# Mutating a minibinder against a phage tail protein

The surface this binder covered, on a phage tail protein from Oxalobacteraceae, was built from helices and the loops between them. It mixed aromatic and aliphatic side chains with several asparagines and a few charges. The binder, a 73-residue miniprotein, laid two helices across it.

Target sequence: MTQKYKVKVSNTVLVPVQGTLADSDGQAQPFKIVLVCERLAAKQLRTAFNTLNVVDIPQFLTPLIKGWREQDLVLEQDGTPAEFCSEALEALFNIAGIPQLVFNTYNAESAAKAKN

Starting binder: SEEIIELIRKFIRFIELLIGNFFDLVEEAIREGGEDAAEEIEDYYDYFSDLIGEITENFLKLLRKKIKEAANQ

The two are predicted to dock like this:
Amino acid sequence: MTQKYKVKVSNTVLVPVQGTLADSDGQAQPFKIVLVCERLAAKQLRTAFNTLNVVDIPQFLTPLIKGWREQDLVLEQDGTPAEFCSEALEALFNIAGIPQLVFNTYNAESAAKAKN
Amino acid sequence: SEEIIELIRKFIRFIELLIGNFFDLVEEAIREGGEDAAEEIEDYYDYFSDLIGEITENFLKLLRKKIKEAANQ
Repeated sequence: MTQKYKVKVSNTVLVPVQGTLADSDGQAQPFKIVLVCERLAAKQLRTAFNTLNVVDIPQFLTPLIKGWREQDLVLEQDGTPAEFCSEALEALFNIAGIPQLVFNTYNAESAAKAKN
Repeated sequence: SEEIIELIRKFIRFIELLIGNFFDLVEEAIREGGEDAAEEIEDYYDYFSDLIGEITENFLKLLRKKIKEAANQ
């Protein structure tokens, strides 16, 4: 029995990733990205490992990231922000430092309890 | 065997990143000194210990599979 009941609570965590990146002139430019992610549970981690070698940050994160609300680092040819898709996410993770920053932020947000 | 050694290195590096992230969060919680700092640290510990345990278990399964494949060649 893989799943008999539906859990009512949200399994989504918002991951606001921000920092700076050097532009072509070496000037630091601020950025902020809000990723829409699934909370990691023990069963989901096991399922991911059954299909992937999850010892790499992009491989760990990719199945957990379901979308983004704000993103201006990966652009279409016309300069507009790319829509979320597997290729756009791969392009985001090819930016040096971004996979590590997303990983650290995801874990911090996932570990924190909701404050109300 | 070189593939296996590299797999072990990746696993160790990944565990080191998780442990470093945990300590960074603990240090921040202590530095801010909020009324709930101890509870926050316990939540971080629970999260990271569970995650490390799952990654380690899955790594051992993968490692055993790779060793068995190498022995059958």

All structures and binding effects described here were computed, and none was measured.

At the start, the binder's first helix set Phe14 against target Val55, Ile57, Phe60 and Phe103. Its second helix ran from target Phe49 at one end to Asn107 and Ala111 at the other. A script chose the mutations, and each design was built on and compared with the best so far, the incumbent.

## Design 1: F48Q

The predicted affinity of the F48Q variant came out far behind the starting binder's. Phe48, on the second helix, had rested against target Asn107, and with glutamine there the complex could not be modelled reliably. The ring may have supported both the interface and the binder's own fold, jobs poorly suited to a flexible polar side chain.

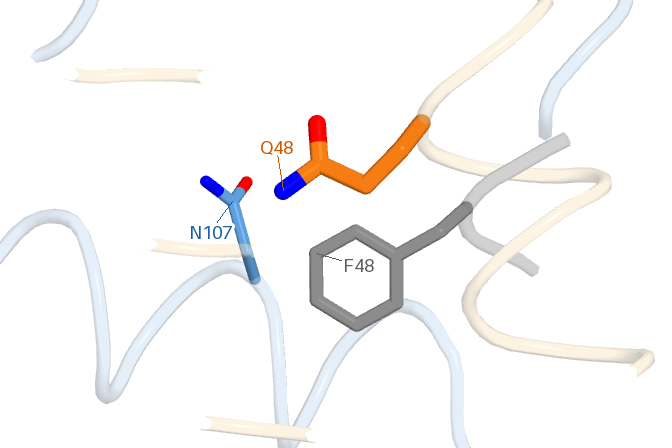
F48Q beside target Asn107, with the old side chain in gray, the new one in orange and the target in blue. Throughout, dashed lines are the polar contacts of just the one model drawn; a bond that most other predictions lack is treated as absent in the text.

## Design 2: Y47Q

The Y47Q mutation severely compromised predicted affinity. Tyr47 had hydrogen-bonded to target Asn107 while lying against Asn107, Ser110 and Ala111. The variant gave no trustworthy binding geometry. Glutamine can form hydrogen bonds too, so the missing ingredient was plausibly tyrosine's broad ring or its reach.

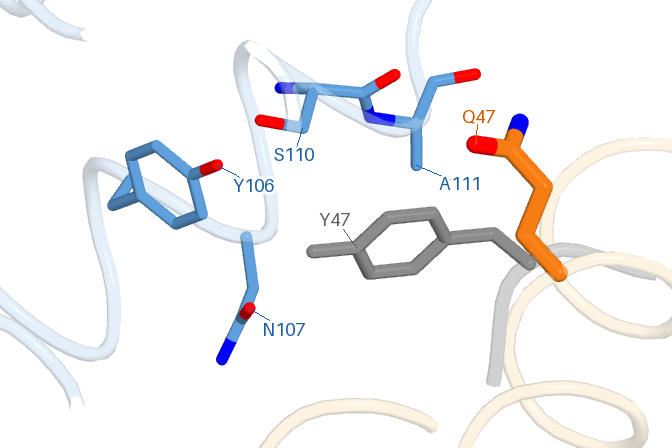
Y47Q, laid onto the earlier design's pose, with target Tyr106, Asn107, Ser110 and Ala111.

## Design 3: G20K

Introduced into this binder, G20K was a predicted improvement for binding. Neither residue at this first-helix position kept a steady contact with the target. Elsewhere, binder Phe14 reached target Asp56, and binder Asp46 formed a salt bridge with target Lys113. Glycine tends to destabilize helices, so lysine may have helped by steadying this one. The variant became the incumbent.

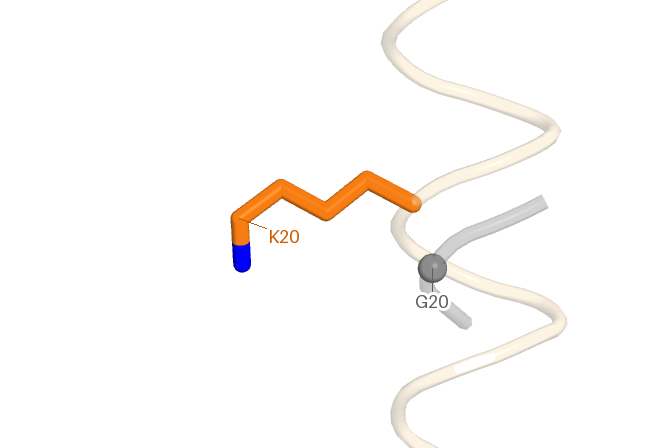
G20K, with no target residue close enough to be drawn.

## Design 4: N21S and I55V

In silico, N21S with I55V raised affinity for the target. Asn21 had touched target Asn104 and hydrogen-bonded to Asn107; the shorter serine hydrogen-bonded to both and met Phe103. At binder position 55, valine kept isoleucine's contact with target Phe49 and added Leu45.

The pose shifted, bringing binder Leu7 and Phe11 onto Phe49 and drawing Phe14 and Leu18 away from target Phe103. Smaller side chains may have let the helices settle differently, though neither mutation could be credited alone. Both were carried forward.

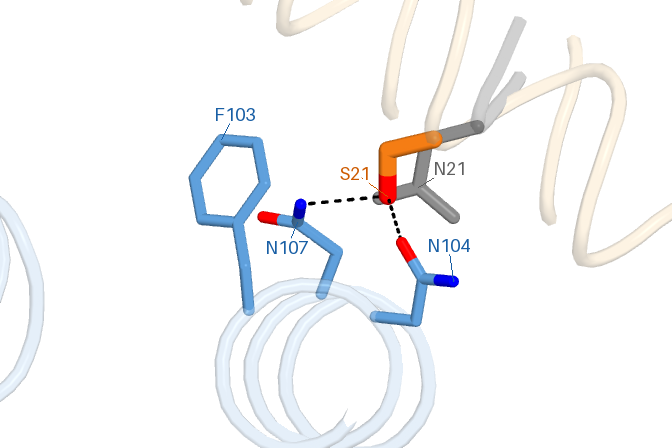
N21S with target Phe103, Asn104 and Asn107.

## Design 5: N58E

The short version for N58E: better predicted binding. In the incumbent, Asn58 on the second helix only grazed target Ala42, Leu45 and Arg46. Glutamate lay against the first two and formed a salt bridge with Arg46, so its extra length and negative charge both seemed useful. Binder Lys10 also moved a hydrogen bond from the backbone of target Asn53 to that of Phe49. This design became the incumbent.

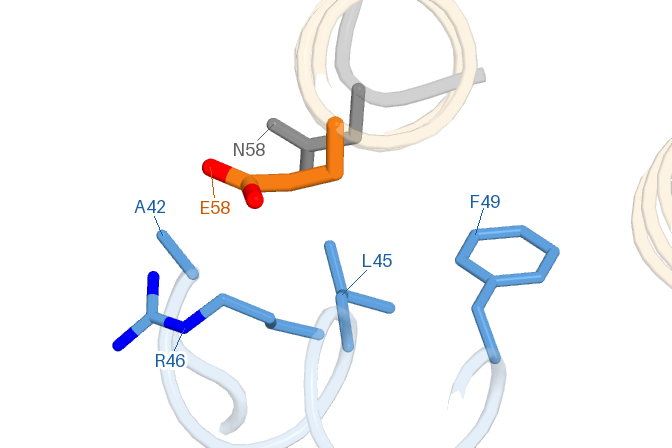
N58E with target Ala42, Leu45, Arg46 and Phe49.

## Design 6: L18V and E39D

The L18V and E39D changes together were neutral for predicted binding. Valine, like Leu18 before it, just brushed target Phe103. Shortening binder Glu39 to aspartate removed a salt bridge with target Lys115, and binder Leu17 and Leu51 lost contact with target Phe103 and Leu40, respectively. These contacts were apparently dispensable here, and the incumbent stayed.

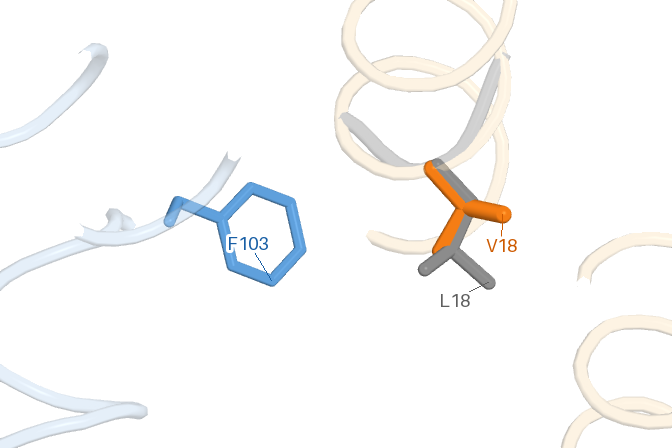
L18V beside target Phe103.

## Design 7: K10R

Set against the incumbent, the modelled affinity of the K10R variant came out about even. Lys10 had hydrogen-bonded to the backbone of target Phe49 and Leu52 and touched Phe49, Asn53 and Val55. Arginine kept the bond to Phe49 and leaned against Phe49 and Leu52. Either long, positive side chain seemed able to serve this stretch of backbone. The mutation was not adopted.

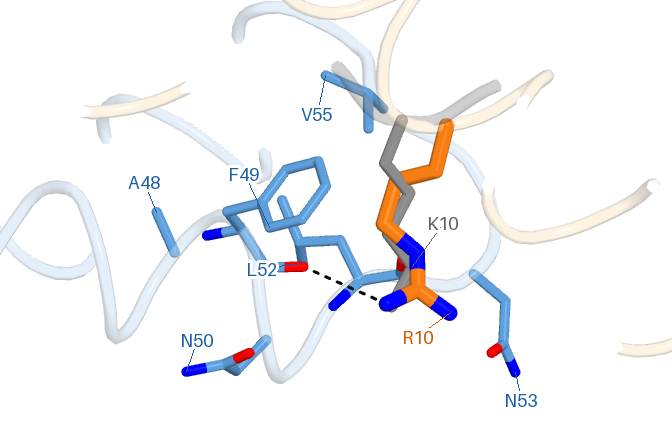
K10R with target Ala48, Phe49, Asn50, Leu52, Asn53 and Val55.

## Design 8: F11P and L17I

The F11P and L17I mutations compromised predicted affinity. Proline still touched target Phe49, as Phe11 had, but binder Phe59 lost that contact. Ile17 retained leucine's contacts with target Ile57 and Phe103 and gave up Asp56. Proline lacks the backbone NH that a helix needs, so distortion of the first helix was a plausible cause, although the two effects were not separated.

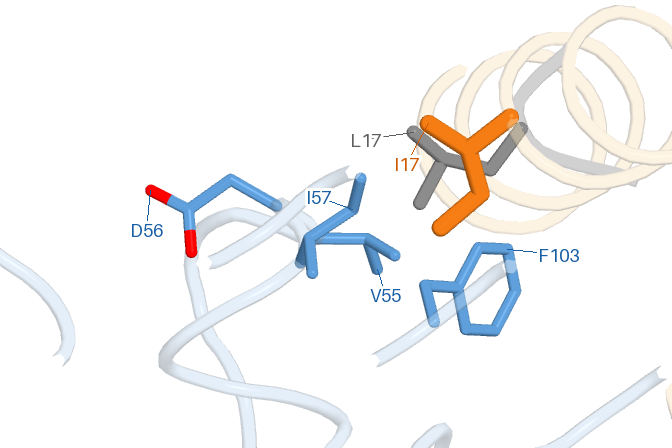
L17I with target Val55, Asp56, Ile57 and Phe103.

## Design 9: F11Y

In this binder, F11Y was a neutral change for computed binding. Tyrosine sat against target Phe49 just as phenylalanine had. The added hydroxyl found no hydrogen-bonding partner on the target and apparently cost little, so the incumbent kept Phe11.

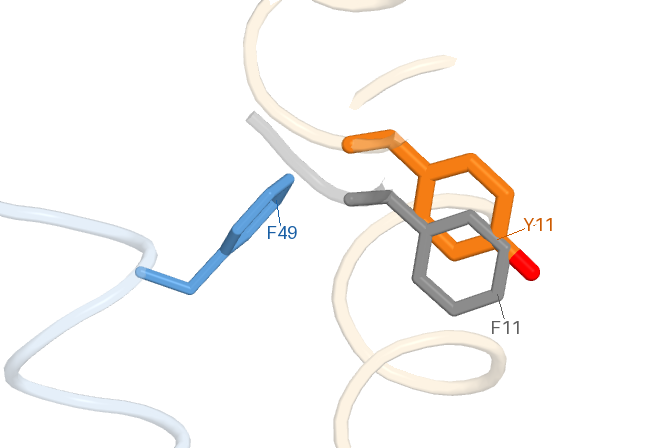
F11Y beside target Phe49.

## Design 10: K20N, D43Y and Y47R

In silico, K20N, D43Y and Y47R together lowered affinity. Binder Lys20, which by now reached target Gln100, lost that contact as asparagine. Tyr43 gave up aspartate's salt bridge with target Lys115 and only skimmed Ala108. Arg47 hydrogen-bonded to the backbone of target Ala111 and Ala112 but abandoned Asn107 and Ser110. The new bonds seemed not to repay these losses, though no single mutation could be blamed.

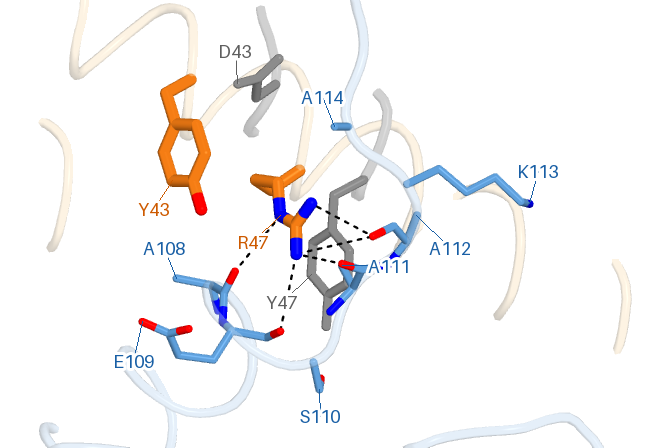
Y47R and D43Y with the target stretch from Ala108 to Ala114.

## Design 11: F11R, L25F and D43N

The short version for F11R, L25F and D43N: much worse predicted binding. Arg11 made only glancing contact with target Phe49. Leu25 had fitted against target Asn104, Asn107 and Ala108, whereas the bulkier phenylalanine met only Ala108. Uncharged Asn43 lost the salt bridge with target Lys115. The pose shifted, and binder Lys10 lost its bonds to the target backbone. With both ends of the interface disturbed, the cause may have been shared.

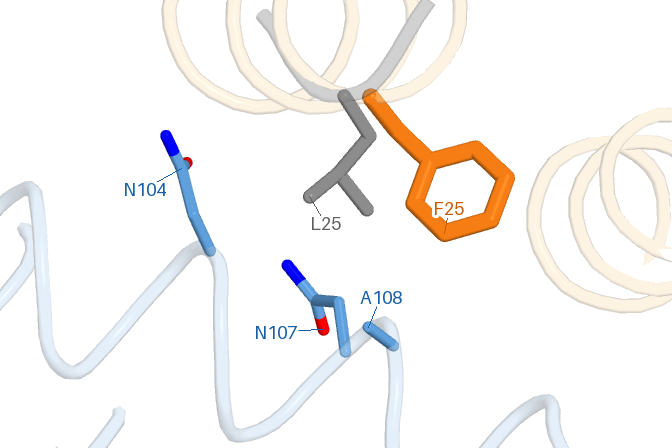
L25F with target Asn104, Asn107 and Ala108.

## Design 12: Y47S

The Y47S change hurt predicted binding. Serine touched only target Ala111, losing tyrosine's hydrogen bond to Asn107 and its contact with Ser110. Binder Leu25 also left Asn107, and the salt bridge from binder Glu39 to target Lys115 disappeared. As with glutamine and arginine, a polar group seemed a poor substitute for a ring that covered this patch and held a hydrogen bond in place.

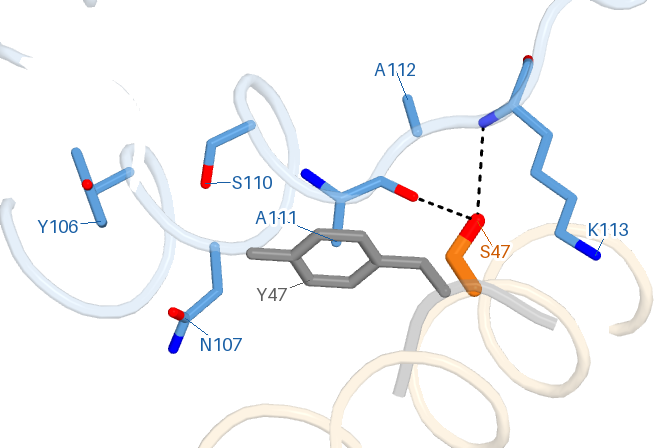
Y47S with target Tyr106, Asn107 and Ser110 through Lys113.

## Design 13: L18R, L25I and V55E

The computed affinity of the L18R, L25I and V55E variant fell far behind the incumbent's. Leu18 had made little contact, and arginine there gained a hydrogen bond to target Asn107. Ile25 kept target Asn107 and Ala108 but lost Asn104. Glutamate at binder position 55 stayed beside target Leu45 and lost Phe49. Placing a charge in that hydrophobic patch was a likely cost, although it was never tested alone.

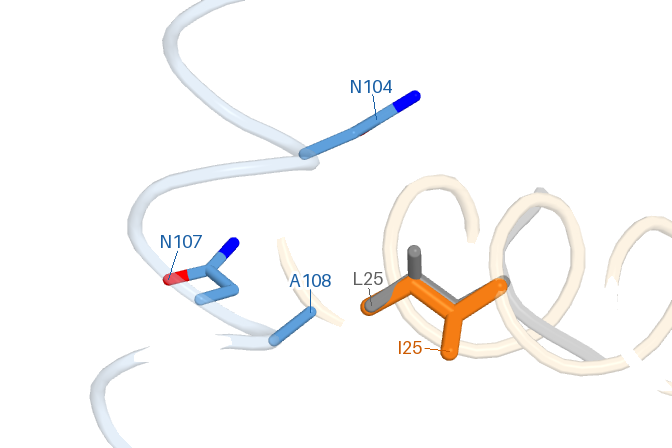
L25I with target Asn104, Asn107 and Ala108.

## Design 14: F11M

The F11M mutation left predicted affinity essentially intact. Methionine took over the contact with target Phe49, and binder Glu54 picked up target Leu45. Together with F11Y, this suggested that position 11 could use various sizeable, largely nonpolar side chains, aromatic or not. The incumbent was unchanged.

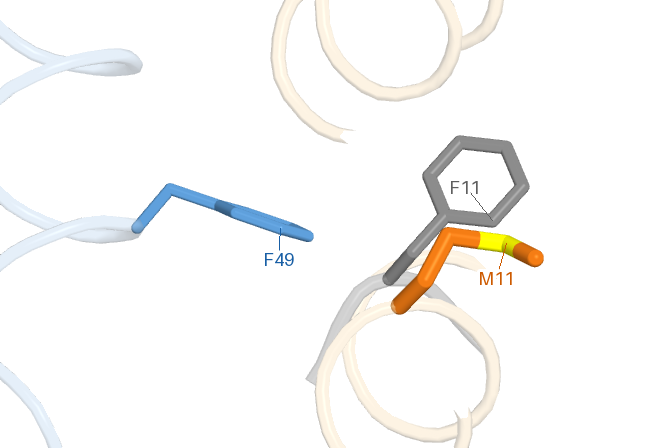
F11M beside target Phe49.

## Design 15: L51F

Introduced into the second helix, L51F made no clear difference to modelled binding. Phenylalanine met target Leu40, as leucine had. Binder Leu18 replaced Leu17 against target Phe103, and binder Phe59 lost target Phe49. The site appeared to accommodate a larger hydrophobic group without rewarding it, so Leu51 stayed.

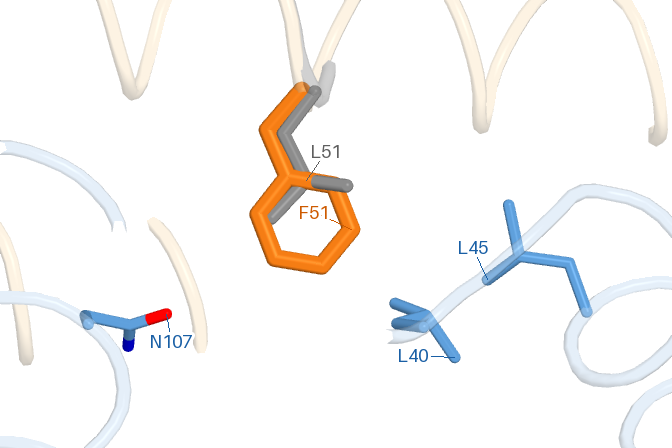
L51F with target Leu40, Leu45 and Asn107.

## Design 16: K10R, R13A and E54I

In silico, K10R, R13A and E54I together raised affinity. Arg10 preserved lysine's hydrogen bonds to the backbone of target Phe49 and Leu52. Ala13 settled against target Val55, which arginine had hardly reached. Glu54 had only brushed target Leu45, while isoleucine nestled against Ala42, Leu45 and Arg46. Nearby, binder Glu58 gained a hydrogen bond to target Asn50.

Since K10R alone had been neutral, the likelier explanation was the replacement of charged side chains with nonpolar ones facing nonpolar surface, though their shares were unknown. All three mutations entered the new incumbent.

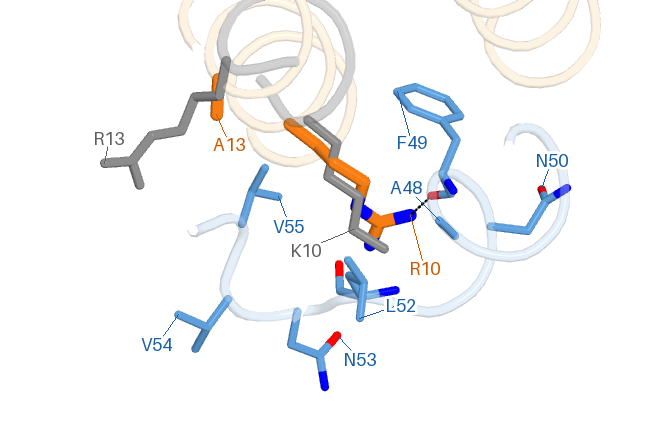
K10R and R13A with target Ala48 through Asn50 and Leu52 through Val55.

## Design 17: K20R

The short version for K20R: no real change in predicted binding. Lys20 had rested against target Gln100, and arginine made only marginal contact. That fitted the idea that this position mainly needed a helix-friendly residue, which both are. Lysine was retained.

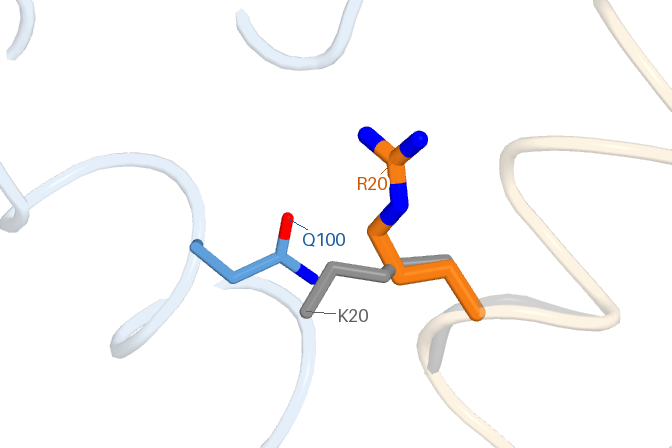
K20R beside target Gln100.

## Design 18: A13P and Y47Q

The A13P and Y47Q changes badly hurt predicted binding. Pro13 almost lost alanine's contact with target Val55, and neighboring binder Phe14 came away from target Leu45, Ala48 and Val55. Gln47 touched target Ala111 and Ala112 but no longer engaged Asn107. Y47Q alone had already been very costly in the starting binder, and a proline within the first helix may have added to the damage. Neither was kept.

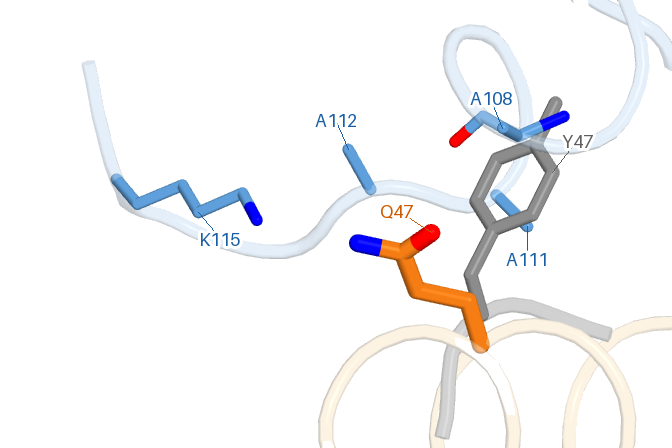
Y47Q, with the old binder laid onto the new pose, beside target Ala108, Ala111, Ala112 and Lys115.

## The resulting binder

Design 16 was the best overall, carrying K10R, R13A, G20K, N21S, E54I, I55V and N58E. Its predicted binding was far better than the starting binder's, and its interface was modelled with confidence.

Final sequence: SEEIIELIRRFIAFIELLIKSFFDLVEEAIREGGEDAAEEIEDYYDYFSDLIGIVTEEFLKLLRKKIKEAANQ

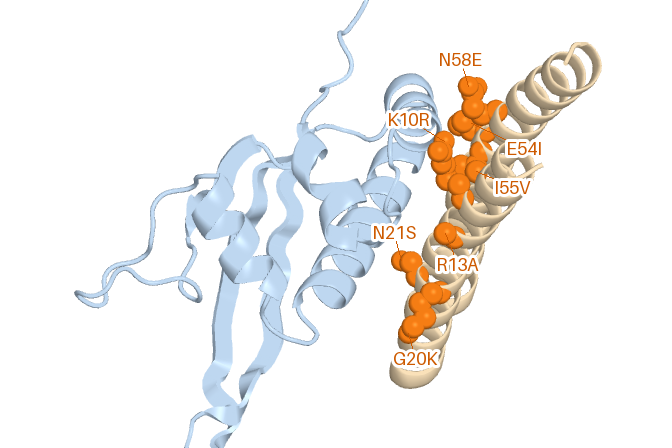
The final complex, with the target in pale blue, the binder in pale orange and the side chains that differ from the start as orange spheres.

## What this target wants from a binder

The predictions favored nonpolar cover around target Leu45 and Phe49. Binder Phe14 and Val55 contacted both, supported by Leu7, Phe11, Leu51, Ile54, Phe59 and Leu62, while Ala13 and Leu17 covered target Val55. Binder position 11 accepted tyrosine or methionine, and position 51 accepted phenylalanine. Around this patch, the models favored glutamate at binder position 58 for target Arg46, and lysine or arginine at position 10 for the target backbone.

Around target Asn107, the predictions favored the aromatic binder residues Tyr47 and Phe48, with the clearest evidence for tyrosine: every design that replaced it fared worse. The best design also used Ser21 to hydrogen-bond with target Asn104 and Asn107, Leu25 to lie against them, and Asp43 to pair with target Lys115. Binder position 20 did better with lysine than glycine, and arginine served about equally well.

The main predicted liability was replacing either of those aromatic residues with a non-aromatic polar one. Prolines in the first helix, charges at binder positions 11 or 55, and replacements of Leu25 or Asp43 also looked worth avoiding, with less certainty because each appeared only alongside other mutations.